The target is a bacterial DUF4276 domain-containing protein.

Target sequence: MRKFIRLNITAEGQTEEKFVKQALSNYLGAFNISTDVRSVLTSKDNRKHYRGGLVNYEKAKMDIITWLKEDNNSDARFTSMFDLYALPTDFPGFDDSKKINDPYKKVEFLELEFKKDINDFRFIPYIQLHEFEALLFTNPEKLNIEYFDYADSIKELKTIVERAGNPELINDNPETAPSKRIIKRIPEYNKIIGATIVSKIGIDILRASCKHFNNWISKLENL

Starting binder: SDDEEANARDRARIRFFRRARKRLEKVADLVKKLIMALAKFFRKNKGRLSPEERKEIKQLLAYLRKLFRAARRRVRVVQELIDEAEDRIRRRR

Modelled complex:
Amino acid sequence: MRKFIRLNITAEGQTEEKFVKQALSNYLGAFNISTDVRSVLTSKDNRKHYRGGLVNYEKAKMDIITWLKEDNNSDARFTSMFDLYALPTDFPGFDDSKKINDPYKKVEFLELEFKKDINDFRFIPYIQLHEFEALLFTNPEKLNIEYFDYADSIKELKTIVERAGNPELINDNPETAPSKRIIKRIPEYNKIIGATIVSKIGIDILRASCKHFNNWISKLENL
Amino acid sequence: SDDEEANARDRARIRFFRRARKRLEKVADLVKKLIMALAKFFRKNKGRLSPEERKEIKQLLAYLRKLFRAARRRVRVVQELIDEAEDRIRRRR
């Protein structure tokens, strides 16, 4: 029987928290891994965070370090789920990452610097390429569950991911970020509903299309 | 034990909520089918409809879309209740 692991996840916001609770928790349960999730954006200062992303790295780091100290058990492991889009400029390695053109090499560099800065063997860094909503592009047809009257819009979203080659390569510019592409075509789109739709796509399909996401899940499975 | 009794209660909740979700999904699907049928009728016949009839059909479509979204909202609420109960069971492991 596998050793029991308690995985503590620091998420960027409510969207990621919903995804952890609705999909990741059940999936990792098959590997004797339970999950708990805390969002950095749950503070009274959440209004400052409405423009997307973490306000600063210092806040996120303190939340992670506090949790590492609170849960000192040898069966505890820690990870993150933050978006690369609008990553704060005080993030470890931020300036050096600007020299890296390949998005996979860039995000892996930032994750390595993040891990070094946290400096705890129980911590597994993860930064999502480029936003959580990239995961919706693994199967845009699932948007029909909530947005069936946007069939033409959904066809356009399918074309976007086909042109990008995979969901993780949909770029992160303010006008072309995955979430912006969805909102432009489906004005009624809600990020929490998006998280529920991603959860219905299922982890196996997400992993098949998103190699950076897959690598993260593989690390978690092997805890 | 208290944990075994709590898990039994949560499993019963999950069974009930899954049945409720299935029924709510059927309601949402029926409303969706009505919207699609009415929209198709409107597209095929709008030239033969009076201005008053076109207005009434558009109003009915707007109402049905509102009803569809309400039904989907209830499905999502019930799903959250299922997820919370499943999470409680996992945490008691």

All structures and outcomes here are computed predictions, and none has been checked by experiment.

## Design 1: Ile35 and Phe68

The starting binder is the first incumbent, meaning the best design so far. Its Ile35, in the first helix, and Phe68, in the second, both rest against the target's Phe148. Does mutating isoleucine 35 to valine and phenylalanine 68 to proline weaken or strengthen the predicted association?

Result: It weakens it greatly, and the model cannot place the binder with confidence. Proline removes an aromatic ring and tends to disrupt helices, while valine shortens a hydrophobic contact. Either could contribute.

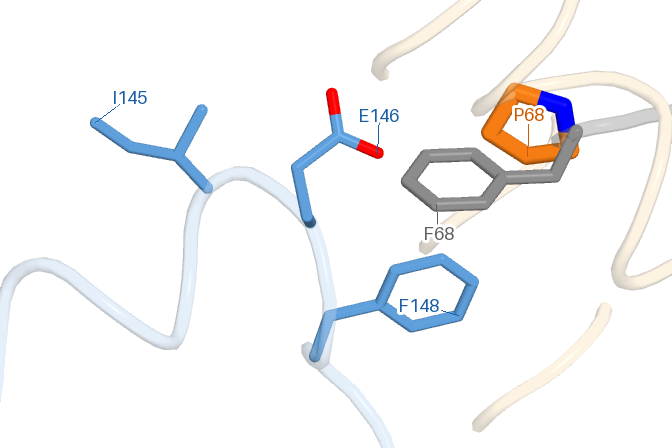
Phenylalanine 68 to proline near the target's Ile145, Glu146 and Phe148, with the old side chain gray, the new one orange and target residues blue. Only one of the repeated predictions is pictured each time, with dashes for its possible hydrogen bonds; the text follows the consensus of the predictions, so the two can differ.

## Design 2: Arg90

Late in the second helix, the binder's Arg90 hydrogen-bonds to the target's Ser25 and Asn26 and lies against Ser25. Is predicted binding gained or reduced with arginine 90 to valine?

Result: Reduced. No reliable pose emerges, but valine is short and its side chain cannot hydrogen-bond, so it probably leaves this polar patch without a partner.

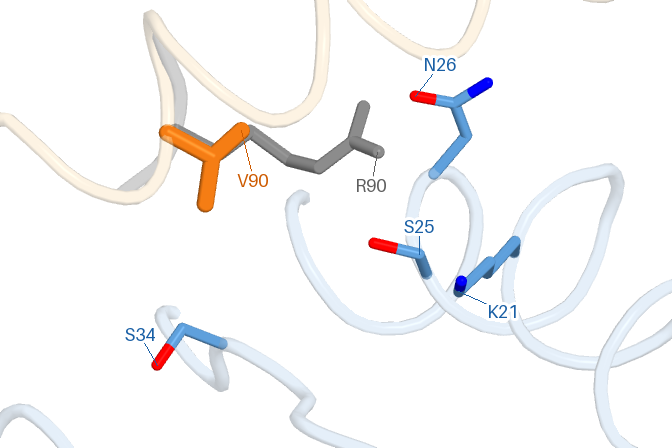
Arginine 90 to valine, overlaid on the earlier design's pose, with the target's Lys21, Ser25, Asn26 and Ser34.

## Design 3: Arg69

Arg69, in the binder's second helix, forms salt bridges with the target's Asp149 and Glu188. Is modelled binding worse or better with arginine 69 to valine?

Result: Far worse, and the binder's placement becomes uncertain. Losing a positive charge beside acidic residues is a likely cause, and valine also suits helices less well than arginine.

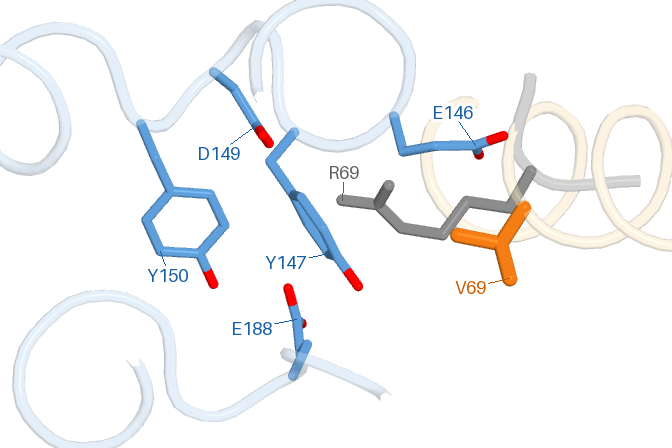
Arginine 69 to valine, with the target's Glu146, Tyr147, Asp149, Tyr150 and Glu188.

## Design 4: Phe68

The binder's Phe68 presses against the target's Phe148. Rank phenylalanine 68 to tyrosine against the incumbent: which is predicted to bind more strongly?

Result: The incumbent, by a wide margin. The variant has no dependable pose to inspect. Tyrosine adds only a hydroxyl, which may be costly to accommodate at a hydrophobic contact.

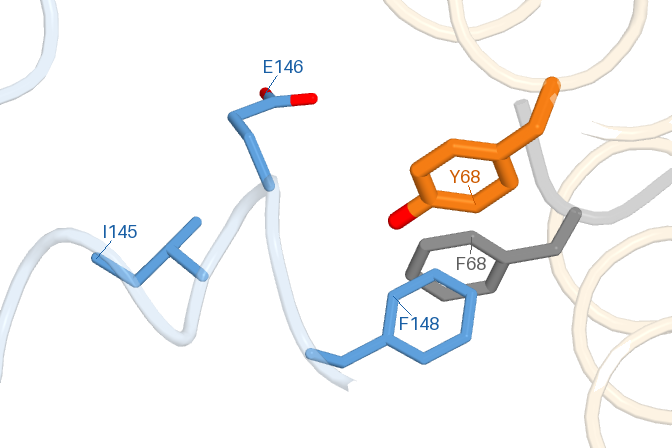
Phenylalanine 68 to tyrosine, with the target's Ile145, Glu146 and Phe148.

## Design 5: Glu80

Glu80, in the binder's second helix, makes a salt bridge with the target's Lys18. Would one expect glutamate 80 to aspartate to bind less well than the incumbent?

Result: No, better binding is expected, and this design becomes the incumbent. Asp80 keeps the bridge to Lys18, so the contacts alone do not explain the gain. The shorter side chain may hold the same charge in place with less loss of flexibility.

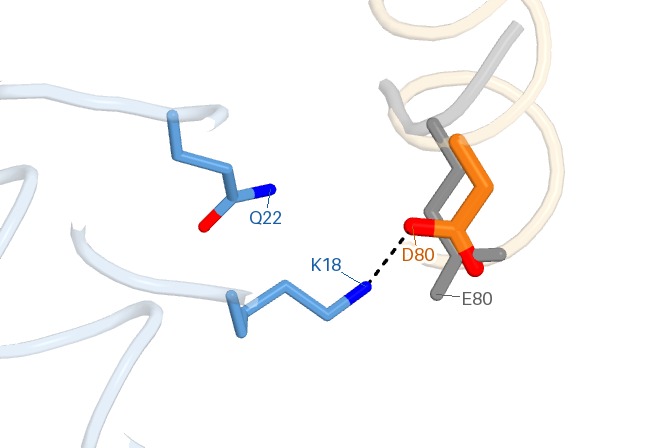
Glutamate 80 to aspartate, with the target's Lys18 and Gln22.

## Design 6: Gln79

The binder's neighbouring Gln79 only grazes the target's Gln22. How does glutamine 79 to tryptophan look for predicted binding?

Result: Very poor, with no convincing arrangement of the complex. A bulky, largely nonpolar ring may fit badly among the target's polar side chains here.

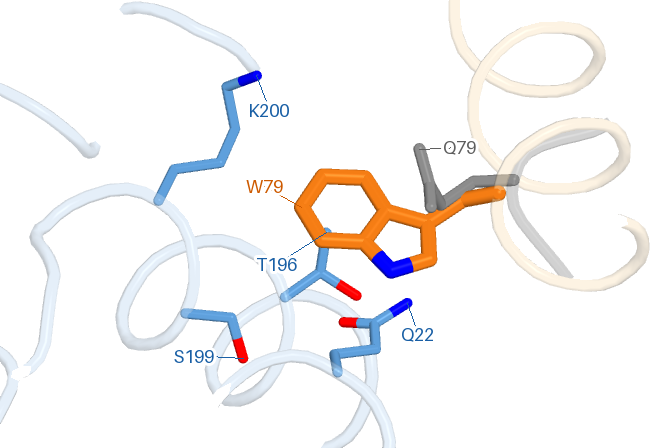
Glutamine 79 to tryptophan, with the target's Gln22, Thr196, Ser199 and Lys200.

## Design 7: Gln79 and Arg91

The binder's Gln79 brushes the target's Gln22, and Arg91, near the end of the same helix, brushes the target's Thr35 and Asp36. Does combining glutamine 79 to glutamate with arginine 91 to lysine weaken or strengthen the predicted association?

Result: It strengthens it, and both mutations are carried forward. Glu79 forms a salt bridge with the target's Lys200, Lys91 just reaches Thr35, and the binder's Arg90 settles against the target's Ser25. The new charge pair is a plausible explanation, but the mutations come together and neither can claim the gain alone.

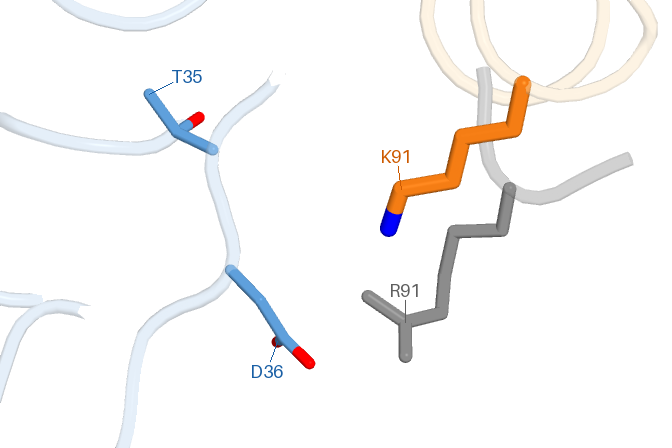
Arginine 91 to lysine, with the target's Thr35 and Asp36.

## Design 8: Arg65 and Glu79

In the binder's second helix, Arg65 pairs with the target's Asp149 and Glu79 with the target's Lys200. Is predicted binding gained or reduced with arginine 65 to methionine plus glutamate 79 to alanine?

Result: Sharply reduced. Met65 lies against Phe148 and Asp149, while Ala79 has no lasting contact. Elsewhere the binder's Arg69 picks up a bridge to Asp149, but its Arg76 and Arg90 lose their packing on the target's Glu146 and Ser25, respectively. The new contacts apparently cannot replace the lost charge pairs, though each mutation's share is unknown.

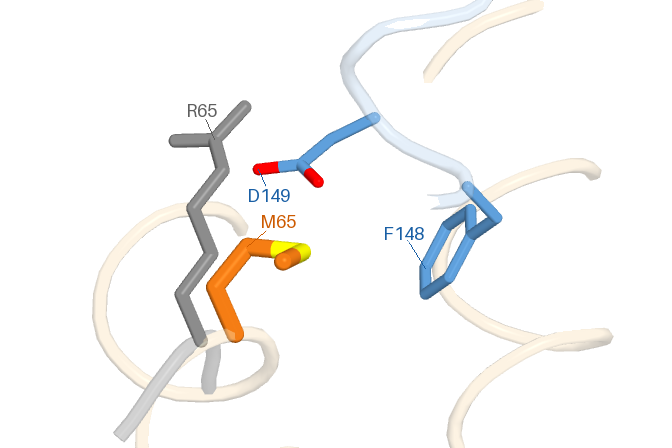
Arginine 65 to methionine, with the target's Phe148 and Asp149.

## Design 9: Lys55

Lys55, early in the binder's second helix, has no persistent contact with the target. Is modelled binding worse or better with lysine 55 to alanine?

Result: Neither; it is about the same, and the incumbent stays. Ala55 also stays clear of the target, and alanine suits a helix, so there is probably little to gain or lose.

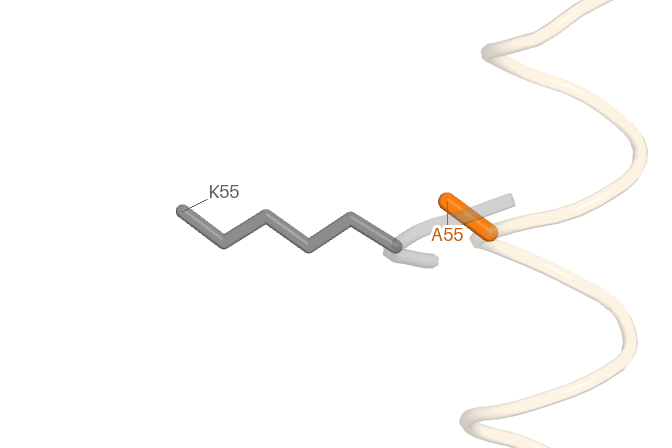
Lysine 55 to alanine, with no target residue near enough to be drawn.

## Design 10: Arg72

The binder's Arg72, in the second helix, lies along the target's Glu146 and forms a salt bridge with it. Rank arginine 72 to glutamate against the incumbent: which is predicted to bind more strongly?

Result: The incumbent, by far. The variant cannot be positioned reliably. Reversing the charge probably turns attraction to Glu146 into repulsion.

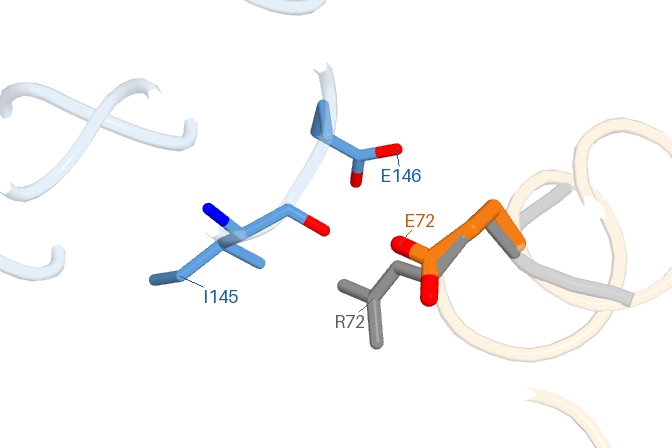
Arginine 72 to glutamate, overlaid on the earlier design's pose, with the target's Ile145 and Glu146.

## Design 11: Phe68

The binder's Phe68 still meets the target's Phe148, now in a design carrying Glu79, Asp80 and Lys91. Would one expect phenylalanine 68 to tyrosine to bind less well than this incumbent?

Result: Yes, weaker binding is expected, though the setback is smaller than in Design 4. Tyr68 keeps the contact with Phe148 and hydrogen-bonds to the backbone of the target's Ile145. That bond may not repay the cost of taking the hydroxyl out of water: an added contact need not be an improvement.

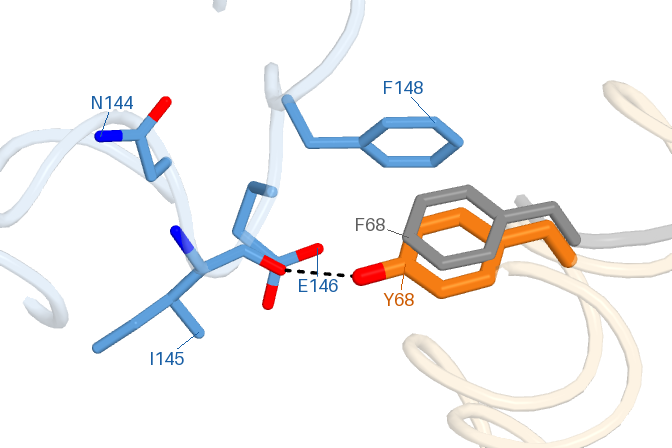
Phenylalanine 68 to tyrosine, with the target's Asn144, Ile145, Glu146 and Phe148.

## Design 12: Ala39

Ala39, in the binder's first helix, makes no regular contact with the target. How does alanine 39 to lysine look for predicted binding?

Result: Promising: it improves, and this design takes over as incumbent. Lys39 forms a salt bridge with the target's Asp149. Its length and positive charge likely let a previously idle position reach this acidic loop residue.

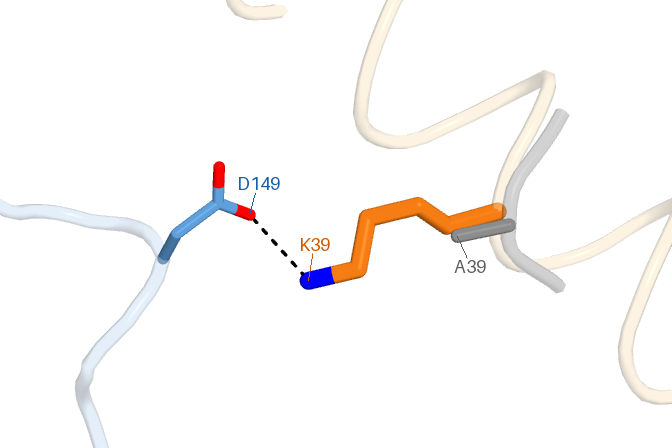
Alanine 39 to lysine, with the target's Asp149.

## Design 13: Phe68

The incumbent retains Phe68 against the target's Phe148. Does phenylalanine 68 to methionine weaken or strengthen the predicted association?

Result: It weakens it greatly, although Met68 still touches Phe148. The binder's Lys32 leaves Phe148 and hydrogen-bonds to the target's Asn144, its Arg65 gains packing on the target's Asp149, and its Arg90 loses packing on the target's Asn26. Taken with proline and tyrosine, this suggests that the site prefers a flat, wholly nonpolar ring.

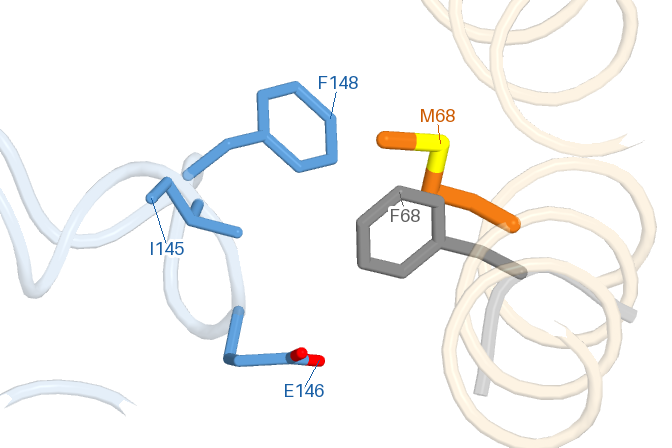
Phenylalanine 68 to methionine, with the target's Ile145, Glu146 and Phe148.

## Design 14: Glu86

Glu86, in the binder's second helix, makes only glancing contact with the target's Asn26. Is predicted binding gained or reduced with glutamate 86 to glycine?

Result: Neither; it is essentially unchanged, and the incumbent keeps Glu86. Gly86 has no steady contact, which suggests that the light touch on Asn26 is worth little in this design.

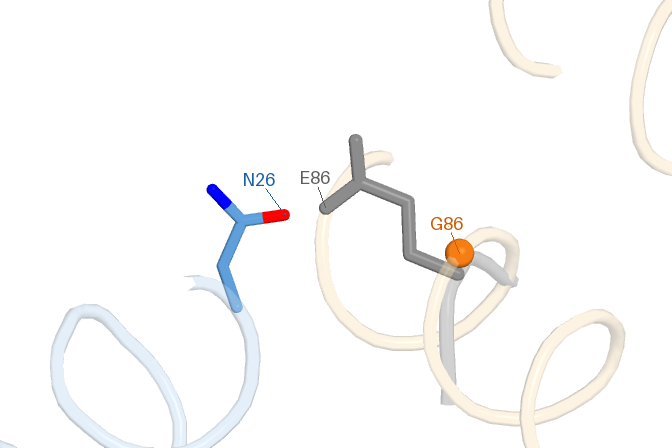
Glutamate 86 to glycine, with the target's Asn26.

## Design 15: Glu79

The binder's Glu79 forms a salt bridge with the target's Lys200. Is modelled binding worse or better with glutamate 79 to leucine?

Result: Much worse, and no trustworthy pose is found. Leucine is similar in size but cannot pair with lysine. With only this position changed, the result supports a preference for a polar, ideally acidic side chain, consistent with the tryptophan and alanine designs.

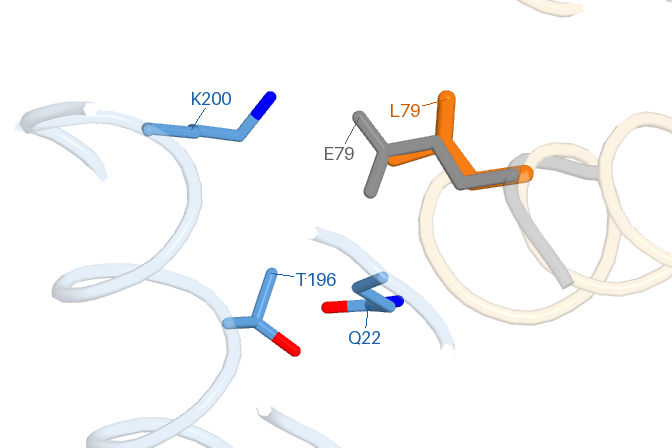
Glutamate 79 to leucine, with the target's Gln22, Thr196 and Lys200.

## Design 16: Lys32

Lys32, in the binder's first helix, leans on the target's Phe148. Rank lysine 32 to histidine against the incumbent: which is predicted to bind more strongly?

Result: The incumbent. His32 also rests on Phe148, so the contacts give no clear reason. Lysine's flexible chain may cover the ring better, or its charge may suit the acidic surroundings.

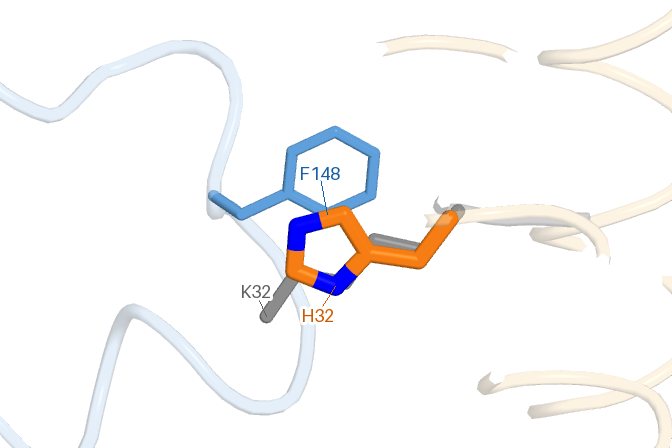
Lysine 32 to histidine, with the target's Phe148.

## Design 17: Asp83

Asp83, in the binder's second helix, sits against the target's Gln22 and hydrogen-bonds to it. Would one expect aspartate 83 to alanine to bind less well than the incumbent?

Result: No, better binding is expected, and the mutation is kept. Ala83 only skims the target's Lys21 and Gln22. The binder's Lys91 gains packing on the target's Ser34, while its Arg90 loses packing on the target's Asn26. These shifts do not clearly explain the gain. Alanine may stabilize the helix and avoid the cost of partly burying a charge.

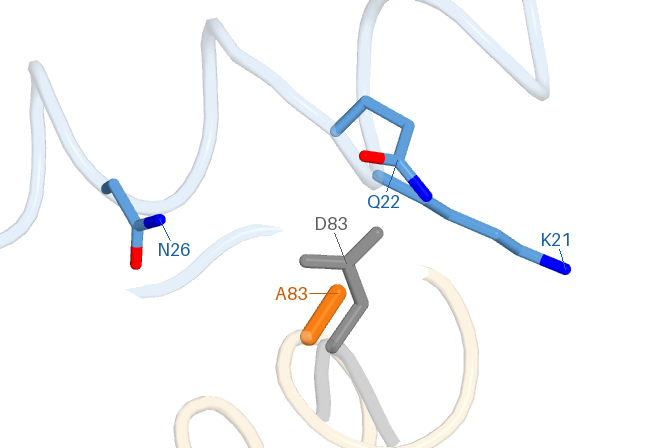
Aspartate 83 to alanine, with the target's Lys21, Gln22 and Asn26.

## What the target favors

Design 17 is the overall best, with a confidently modelled interface and far better predicted binding than the start. It carries alanine 39 to lysine, glutamine 79 to glutamate, glutamate 80 to aspartate, aspartate 83 to alanine and arginine 91 to lysine.

Final binder: SDDEEANARDRARIRFFRRARKRLEKVADLVKKLIMALKKFFRKNKGRLSPEERKEIKQLLAYLRKLFRAARRRVRVVEDLIAEAEDRIRKRR

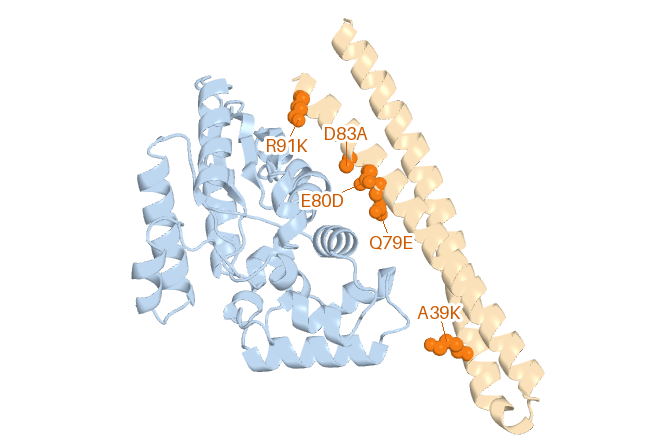
The whole final complex, with the target pale blue, the binder pale orange and the side chains that differ from the start as orange spheres.

The predictions favor surrounding the target's Phe148 with the binder's Lys32, Ile35 and Phe68, keeping phenylalanine in particular. Around that core they favor positive side chains: the binder's Lys39 and Arg65 for the target's Asp149, and Arg72 and Arg76 for its Glu146. Arg76 also rests on the target's Ile193 and Thr196. The binder's Arg69 matters in the starting design, although it is not among the final contacts.

Further along the helix the preferred charge reverses, with the binder's Glu79 facing the target's Lys200 and Asp80 facing its Lys18 and Gln22, followed by a small alanine at 83. The binder's end uses long, polar side chains: Arg90 meets the target's Ser25 and Asn26, Lys91 its Ser34, Thr35 and Asp36, and Arg93 its Phe4 and Asn32. Binder positions 55 and 86 tolerate the substitutions tried, though Glu86 hydrogen-bonds to the target's Asn26 in the final model.

In the binder, the predictions argue against replacing Phe68, putting histidine at 32, reversing the charge at 72, or placing hydrophobic side chains at 69, 79 or 90.